The target is a HIRAN domain-containing protein from unclassified Caudoviricetes.

Target sequence: MYRDVKENDPVILEWEKTNRMDGCAHKVFVYDPINERGTHVGYVDRNQAARIVSELAKYKYTEKTHRIVGKITRNNPGKYNEIEILGLISTTESEQHLKDYYRRK

Starting minibinder sequence: FVLLPGRILRAYPSRRAAAAGGGQEQLPKAYAVILPAIQEIVAELKREGDPADERAIRKFERVVRQLEAIVRERERRQ

Folding the sequences together gives this model.
Amino acid sequence: MYRDVKENDPVILEWEKTNRMDGCAHKVFVYDPINERGTHVGYVDRNQAARIVSELAKYKYTEKTHRIVGKITRNNPGKYNEIEILGLISTTESEQHLKDYYRRK
Amino acid sequence: FVLLPGRILRAYPSRRAAAAGGGQEQLPKAYAVILPAIQEIVAELKREGDPADERAIRKFERVVRQLEAIVRERERRQ
């Protein structure tokens, strides 16, 4: 249930490849690292999701293979959650591209 | 840049996800994969020894500590 989301819960963000209404949509999953399961609880803000796609295109991540790792930093019941980004990894990727990405500041 | 560690994103509830009781997916080893990847980046930067990378190294080391804490806390709750 969405209302069970709490501060410091780990989350994973994934680009929703199949979303034909919004090609930039990113799903938010509350992640259980022990059982390796994510529960879909919502979506990243539309404008920020578009910025994510734009930034990823600069680094040739066009295959929608990335995962953004974060944590809940604020839970606003009935409104939104705030998520702090901790990092990004590609499910198919070169660690070198990820290194280059992070070093560019 | 939106994707830098420490940036804040907003997430909004999905009526579709809420109605289904929160759809579940198998997301294998997302934390297990990202933690060693970041640790390797830190190790590589340290081996290169470029003083310009000191701030990035400290930032990544903070991220490593945060990821480790999340995993440890989840294990304690299991």

Every structure and binding outcome here is a computed prediction, and none has been measured.

## Variant 1: V2R

If V2R is made, binding is likely to be poorer than for the starting design, which remains the baseline. Val2, in the binder's opening loop, rests against the target's Arg51 and Ile52. With arginine there, the binder cannot be placed reliably, perhaps because a positive charge fits badly beside Arg51.

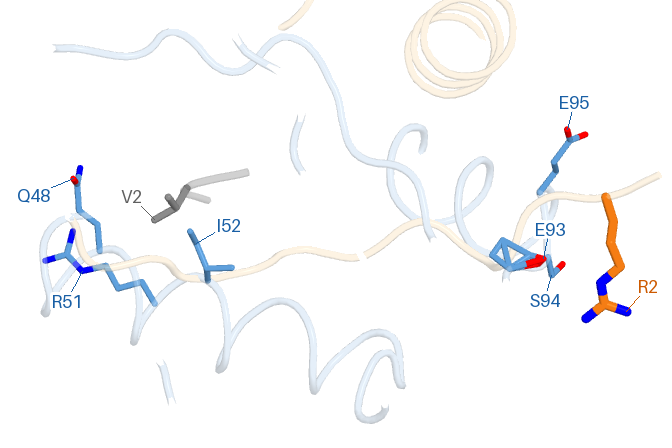
V2R laid onto the earlier pose, with the old side chain gray, the new one orange and target residues, including Arg51 and Ile52, blue. Each close-up shows one of several predicted models, with close polar atoms joined by dashes; the discussion ignores those that don't recur across predictions.

## Variant 2: L67K

L67K likely disfavors complex formation. Leu67, on the binder's second helix, only grazes the target's Val69 and Leu86, yet the lysine variant has no dependable binding arrangement. Bringing a charge near two nonpolar side chains may be the cost.

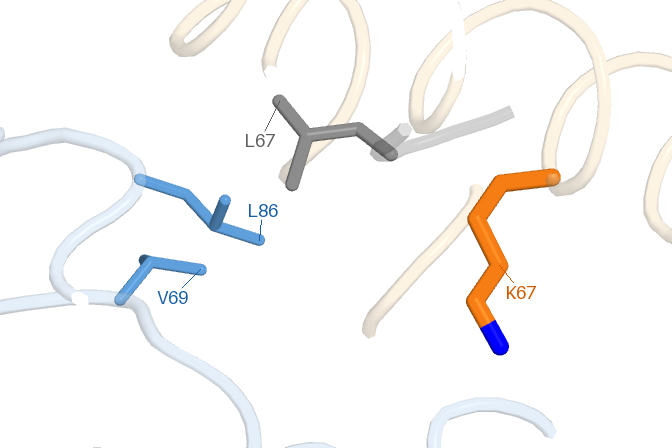
L67K laid onto the earlier pose, beside target Val69 and Leu86.

## Variant 3: E25Y

For E25Y, predicted binding is lower. The binder's loop residue Glu25 forms a salt bridge with target Lys27, touches Phe29 and shares a backbone hydrogen bond with Gly38. Tyrosine leaves the docking uncertain, suggesting that the salt bridge outweighs any repulsion from the target's nearby Glu14.

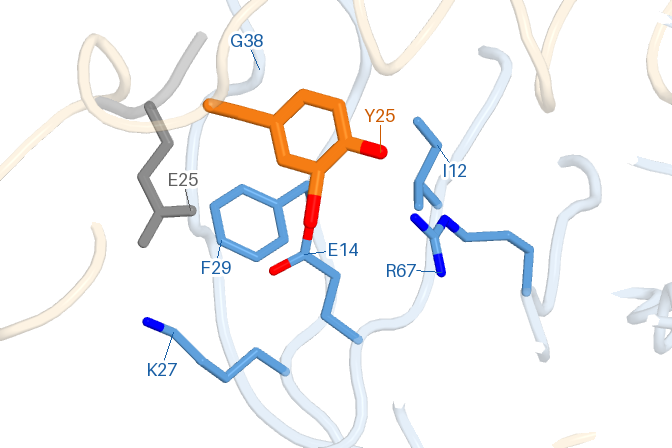
E25Y with target Glu14, Lys27, Phe29 and Gly38.

## Variant 4: S14W/R16Y/R77Y

The affinity prediction for S14W/R16Y/R77Y is a decline from the baseline. In a binder loop, Ser14 bonds to the backbone of target Val41 and lies against Tyr43, which Arg16 hydrogen-bonds to. Arg77, ending the second helix, hardly reaches target Asp9. Bulky rings might crowd the Tyr43 patch, but the new complex is too uncertain to read, and no single substitution can be blamed.

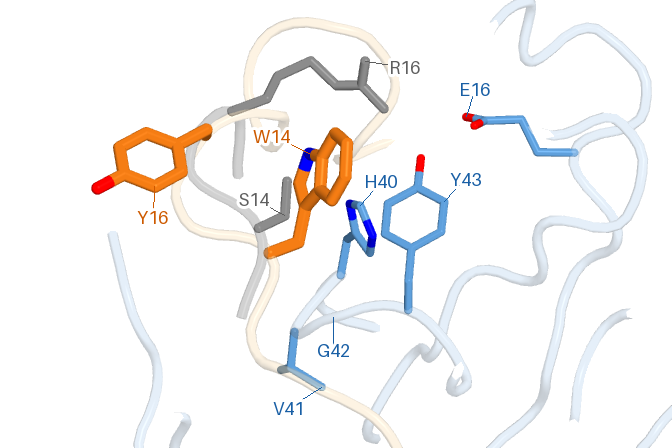
S14W and R16Y near target His40, Val41 and Tyr43.

## Variant 5: G23Y

Introduced into the binder, G23Y is expected to compromise affinity. Gly23 sits in a loop that skims the target's Gly38, Thr39 and His40, and the variant yields no trustworthy placement. The loop may need glycine's flexibility, or lack room for a ring.

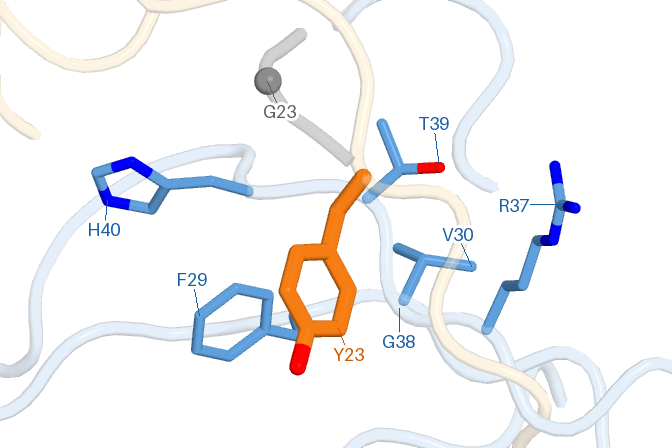
G23Y laid onto the earlier pose, near target Gly38, Thr39 and His40.

## Variant 6: G6R

With G6R, binding is likely to be far better. Gly6, just before the binder's first strand, offers only a backbone hydrogen bond to target Ile85. Arginine lies across the target's Glu84 and Leu86 and forms a salt bridge with Glu84. Its long aliphatic stem and charged tip plausibly suit this mixed surface, despite target Lys71 nearby.

The binder also shifts, with its Phe1 leaving target Glu55 and meeting Gly87, Leu88 and Ile89. This variant becomes the baseline.

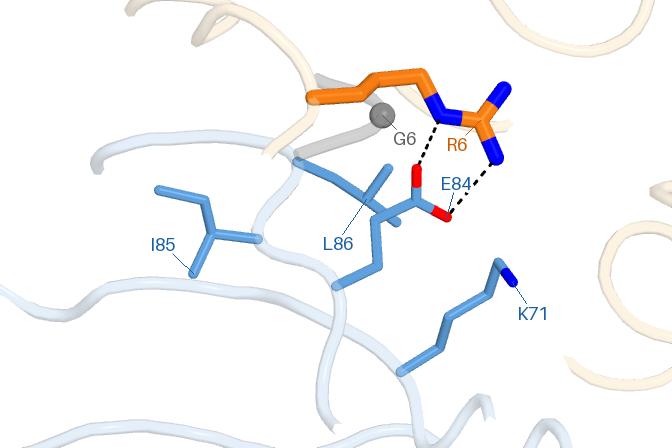
G6R with target Lys71, Glu84, Ile85 and Leu86.

## Variant 7: E68M

E68M likely disfavors complex formation strongly. Neither residue at this second-helix position keeps a consistent contact with the target, so direct interactions do not explain the result. Elsewhere, the binder's first helix loses packing against target Val69 and Ile89, hinting at an indirect effect.

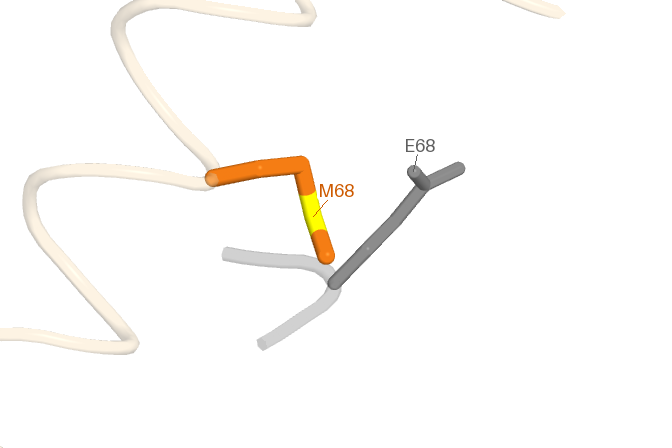
E68M, with the old binder laid onto the new pose and no target residue close enough to draw.

## Variant 8: R10L

For R10L, computed binding is far lower. At this first-strand position, leucine keeps arginine's backbone hydrogen bonds to target Asp45 and Gln48 and still touches Tyr80, but cannot hydrogen-bond to it. That polar link may matter, although other contacts also go, including the bond from binder Arg16 to target Tyr43.

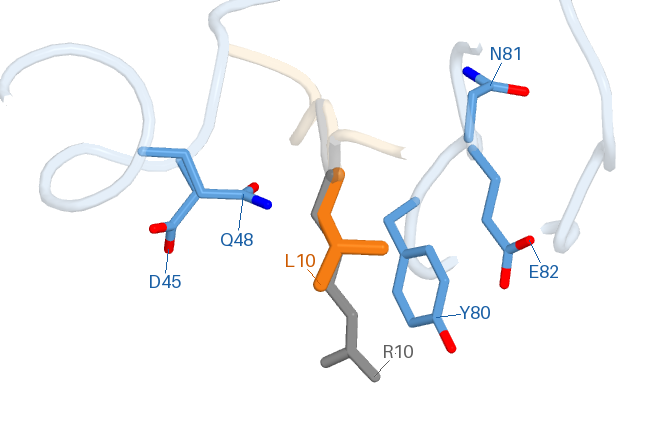
R10L with target Asp45, Gln48 and Tyr80.

## Variant 9: L9I/R16E/E25S

The affinity forecast for L9I/R16E/E25S is a steep decline. On the first strand, isoleucine retains Leu9's contacts with target Val44, Gln48 and Ile85 and adds packing against Ile52 and Ile83. Both loop positions disengage, however, giving up salt bridges to the target's Glu16 and Lys27, and the binder shifts. Its Arg15 takes over Arg16's partners, seemingly without compensating. The loop losses are plausible causes, but the three effects cannot be separated.

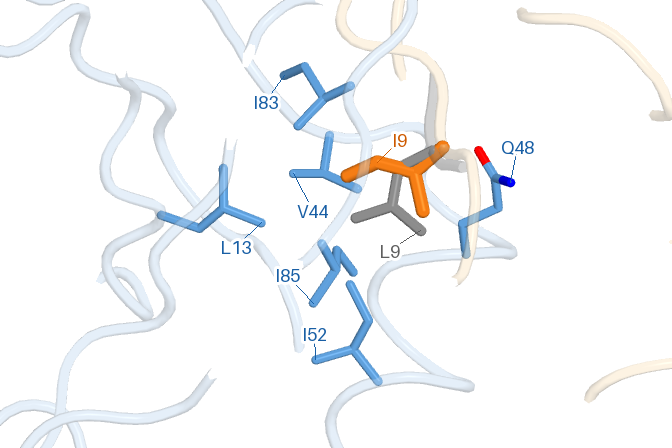
L9I among target Val44, Gln48, Ile52, Ile83 and Ile85.

## Variant 10: L9R

Introducing L9R severely compromises modelled affinity. The binder's Leu9 nestles against target Val44, Gln48 and Ile85, whereas arginine produces no convincing complex. Burying a charge in this largely hydrophobic site is probably expensive.

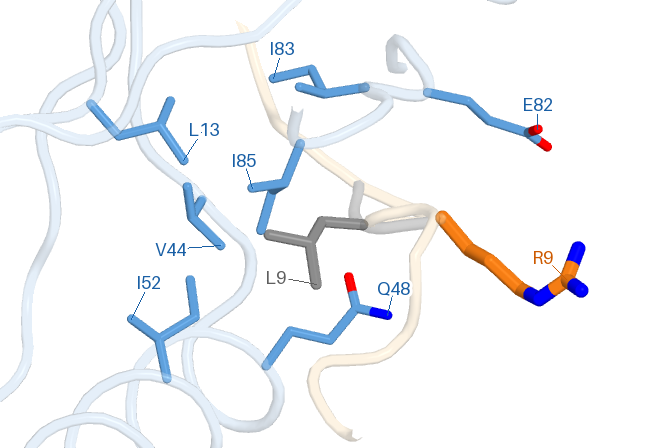
L9R among target Val44, Gln48, Ile83 and Ile85.

## Variant 11: L9Q

If L9Q is made, binding is likely to be far poorer. Glutamine is neutral and closer to leucine in size, yet the binder's placement is again unresolved. This suggests that the patch around target Val44 and Ile85 prefers a nonpolar partner, and that avoiding charge is not enough.

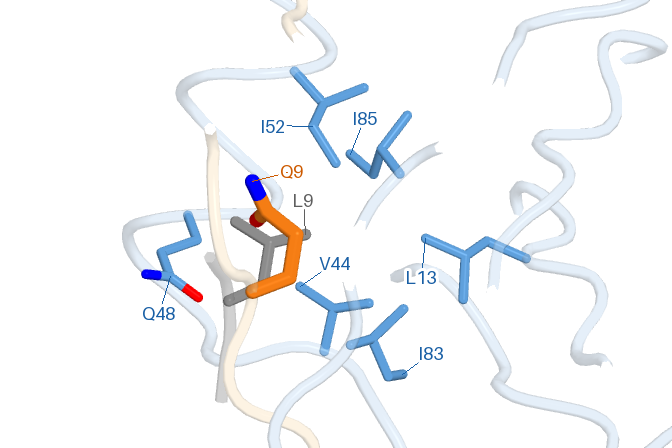
L9Q with target Val44, Gln48, Ile52 and Ile85.

## Variant 12: R6Y

R6Y likely disfavors complex formation by a wide margin. Tyrosine could in principle cover target Leu86 as the binder's Arg6 does, but it cannot form the salt bridge with Glu84, and no reliable docking emerges. Arginine's advantage over glycine therefore seems to involve more than bulk.

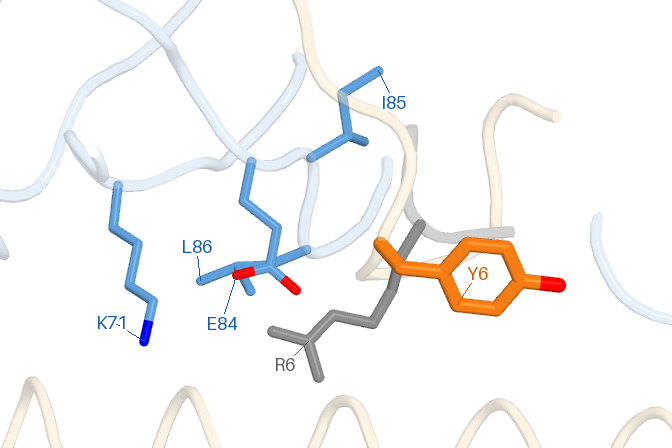
R6Y beside target Lys71, Glu84 and Leu86.

## Variant 13: I8R/K29V/A30P

For I8R/K29V/A30P, predicted binding is higher. On the first strand, Arg8 keeps the backbone hydrogen bond to target Gln48 and the contact with Glu84, while trading packing against Glu82 for Thr73. A positive charge may suit this acidic neighborhood.

In the loop before the first helix, Lys29 and Ala30 have no lasting contacts in the baseline. Val29 now meets target Ile12 and Tyr31, with backbone hydrogen bonds to Tyr31 and Glu36, and Pro30 touches target Leu98. The credit belongs to the set, and all three join G6R in the baseline.

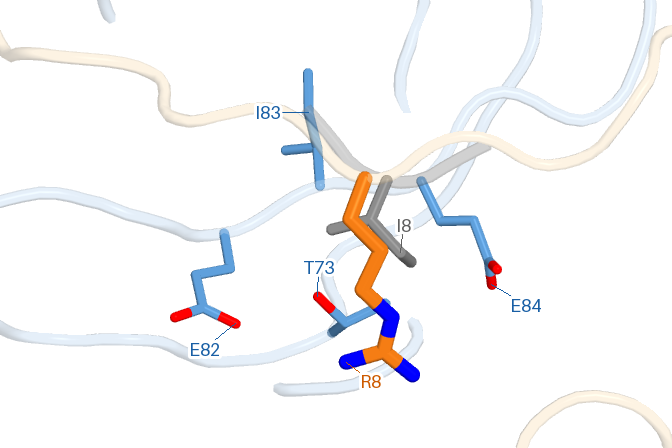
I8R with target Thr73, Glu82 and Glu84.

## Variant 14: A11Q

The affinity prediction for A11Q is an improvement over the baseline. Ala11, on the first strand, makes just a backbone hydrogen bond with target Asn81. Glutamine keeps it, fits against Val28, Val41, Gly42, Asn81 and Ile83, and adds hydrogen bonds to Asn81 and the Val41 backbone. It appears to fill vacant space while satisfying its own polar tip. A11Q is carried into the baseline.

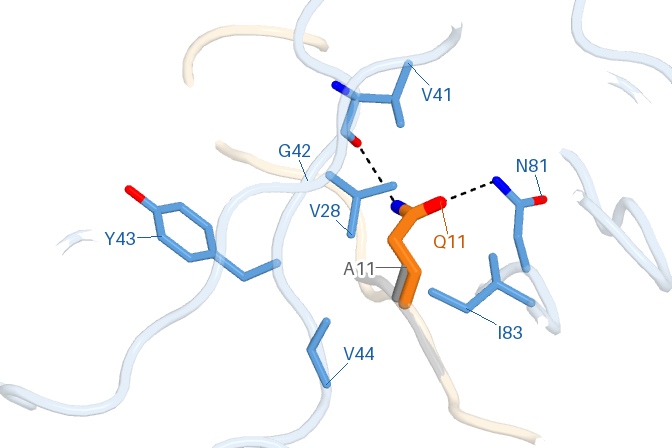
A11Q among target Val28, Val41, Gly42, Asn81 and Ile83.

## Variant 15: V2M/L4Y/V29S

Introduced together, V2M/L4Y/V29S greatly compromise expected affinity. These binder loop residues all have hydrophobic contacts: Val2 with target Tyr59, Leu4 with a patch including Leu56, Leu86 and Leu88, and Val29 with target Tyr31. The variant has no clear bound position. Larger residues may crowd the first two sites and serine may underfill the third, but their shares are unknown.

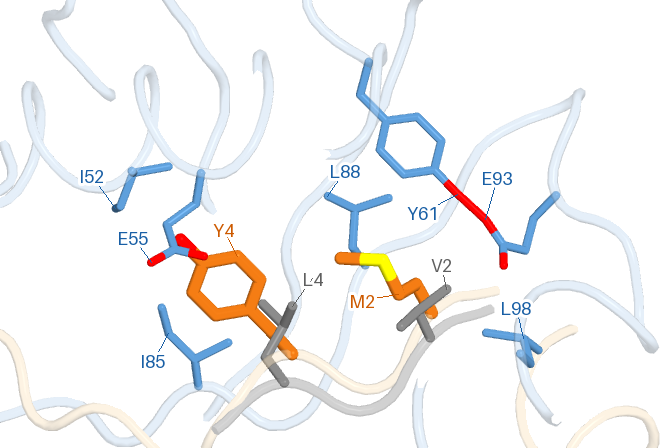
V2M and L4Y near target Ile52, Glu55, Ile85 and Leu88.

## Variant 16: F60Y

With F60Y, binding is likely to be much poorer. Phe60, on the second helix, lies against target Pro10, Lys71 and Leu86. Tyrosine keeps Pro10 and reaches Asn8 but loses the other two. The added hydroxyl may be hard to accommodate, pushing the ring out of place.

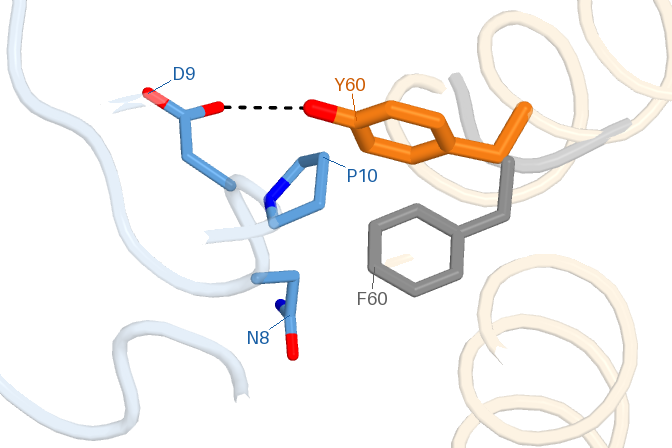
F60Y, with the old binder laid onto the new pose, near target Asn8, Asp9 and Pro10.

## Variant 17: Q24M

Q24M likely leaves complex formation about the same. The binder's loop residue Gln24 touches target Thr39 and hydrogen-bonds to the His40 backbone. Methionine keeps Thr39 and exchanges that bond for packing against target Met1, apparently an even trade. The baseline retains glutamine.

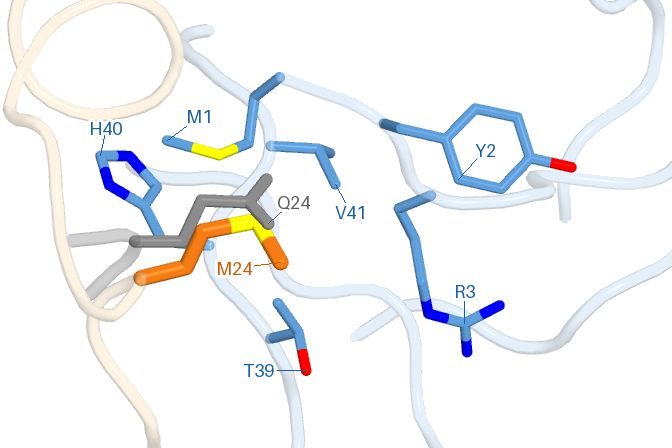
Q24M with target Met1, Thr39 and His40.

## Variant 18: L3M/L27G/I38V

For L3M/L27G/I38V, modelled binding is much lower. Binder positions 3, in the opening loop, and 38, in the first helix, have at most glancing contacts before or after. Leu27, on the second strand, rests on target Phe29 and pairs with the Gly38 backbone, whereas glycine merely brushes Phe29 and Arg37. A loosened strand is a reasonable explanation, though L27G is not tested alone.

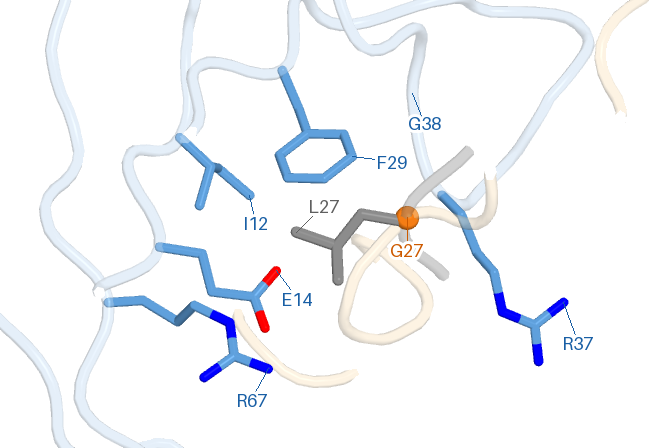
L27G near target Phe29, Arg37 and Gly38.

## Variant 19: Q11Y/Y12M/A56N

The affinity forecast for Q11Y/Y12M/A56N is a large decline. On the first strand, Tyr11 occupies glutamine's site but lacks its hydrogen bond to the target's Val41 backbone. Met12 keeps contact with target Tyr80 but loses Asp45. On the second helix, Asn56 gives up alanine's packing against target Asn8 and Lys71. Any of these losses could contribute.

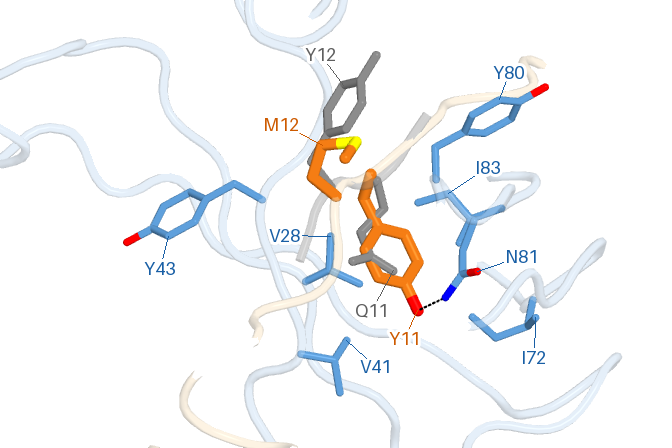
Q11Y and Y12M with target Val41, Tyr43, Tyr80 and Asn81.

## The best design and what the target favors

The best design carries G6R/I8R/A11Q/K29V/A30P and is predicted to bind far better than the start, with a confidently modelled interface.

Final sequence: FVLLPRRRLRQYPSRRAAAAGGGQEQLPVPYAVILPAIQEIVAELKREGDPADERAIRKFERVVRQLEAIVRERERRQ

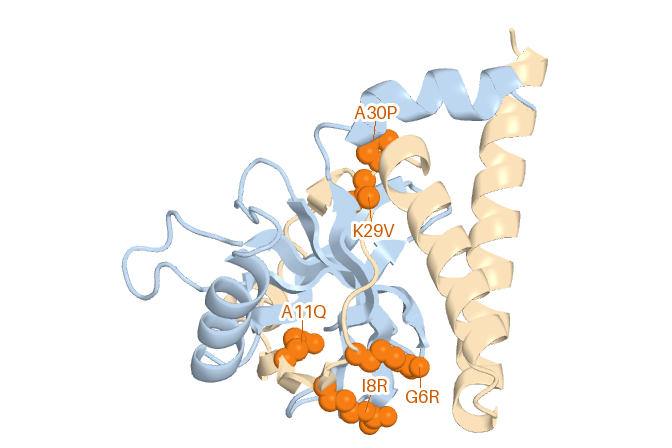
The whole final complex, with the target pale blue, the binder pale orange and side chains that differ from the start as orange spheres.

The predictions favor an interface built around binder positions 6 to 12, where backbone hydrogen bonds align the chain and each side chain matches its own patch. Arginine suits position 6, beside target Glu84, and position 10, beside Tyr80. Arg8, introduced as part of a set, forms a salt bridge with target Glu82 in the final model. Position 9 favors nonpolar leucine over arginine or glutamine, while position 11 favors a glutamine that both fills space and makes hydrogen bonds.

Around that core, the predictions favor keeping the binder's Gly23, Glu25 and Phe60, and, less certainly, its hydrophobic Val2, Leu4, Leu27 and Val29. Position 24 tolerates glutamine or methionine. They argue against a positive charge at 2, 9 or 67, and against tyrosine at 6, 23, 25 or 60. They also favor glutamate over methionine at 68, so even a position with no regular contact with the target is not necessarily free to change.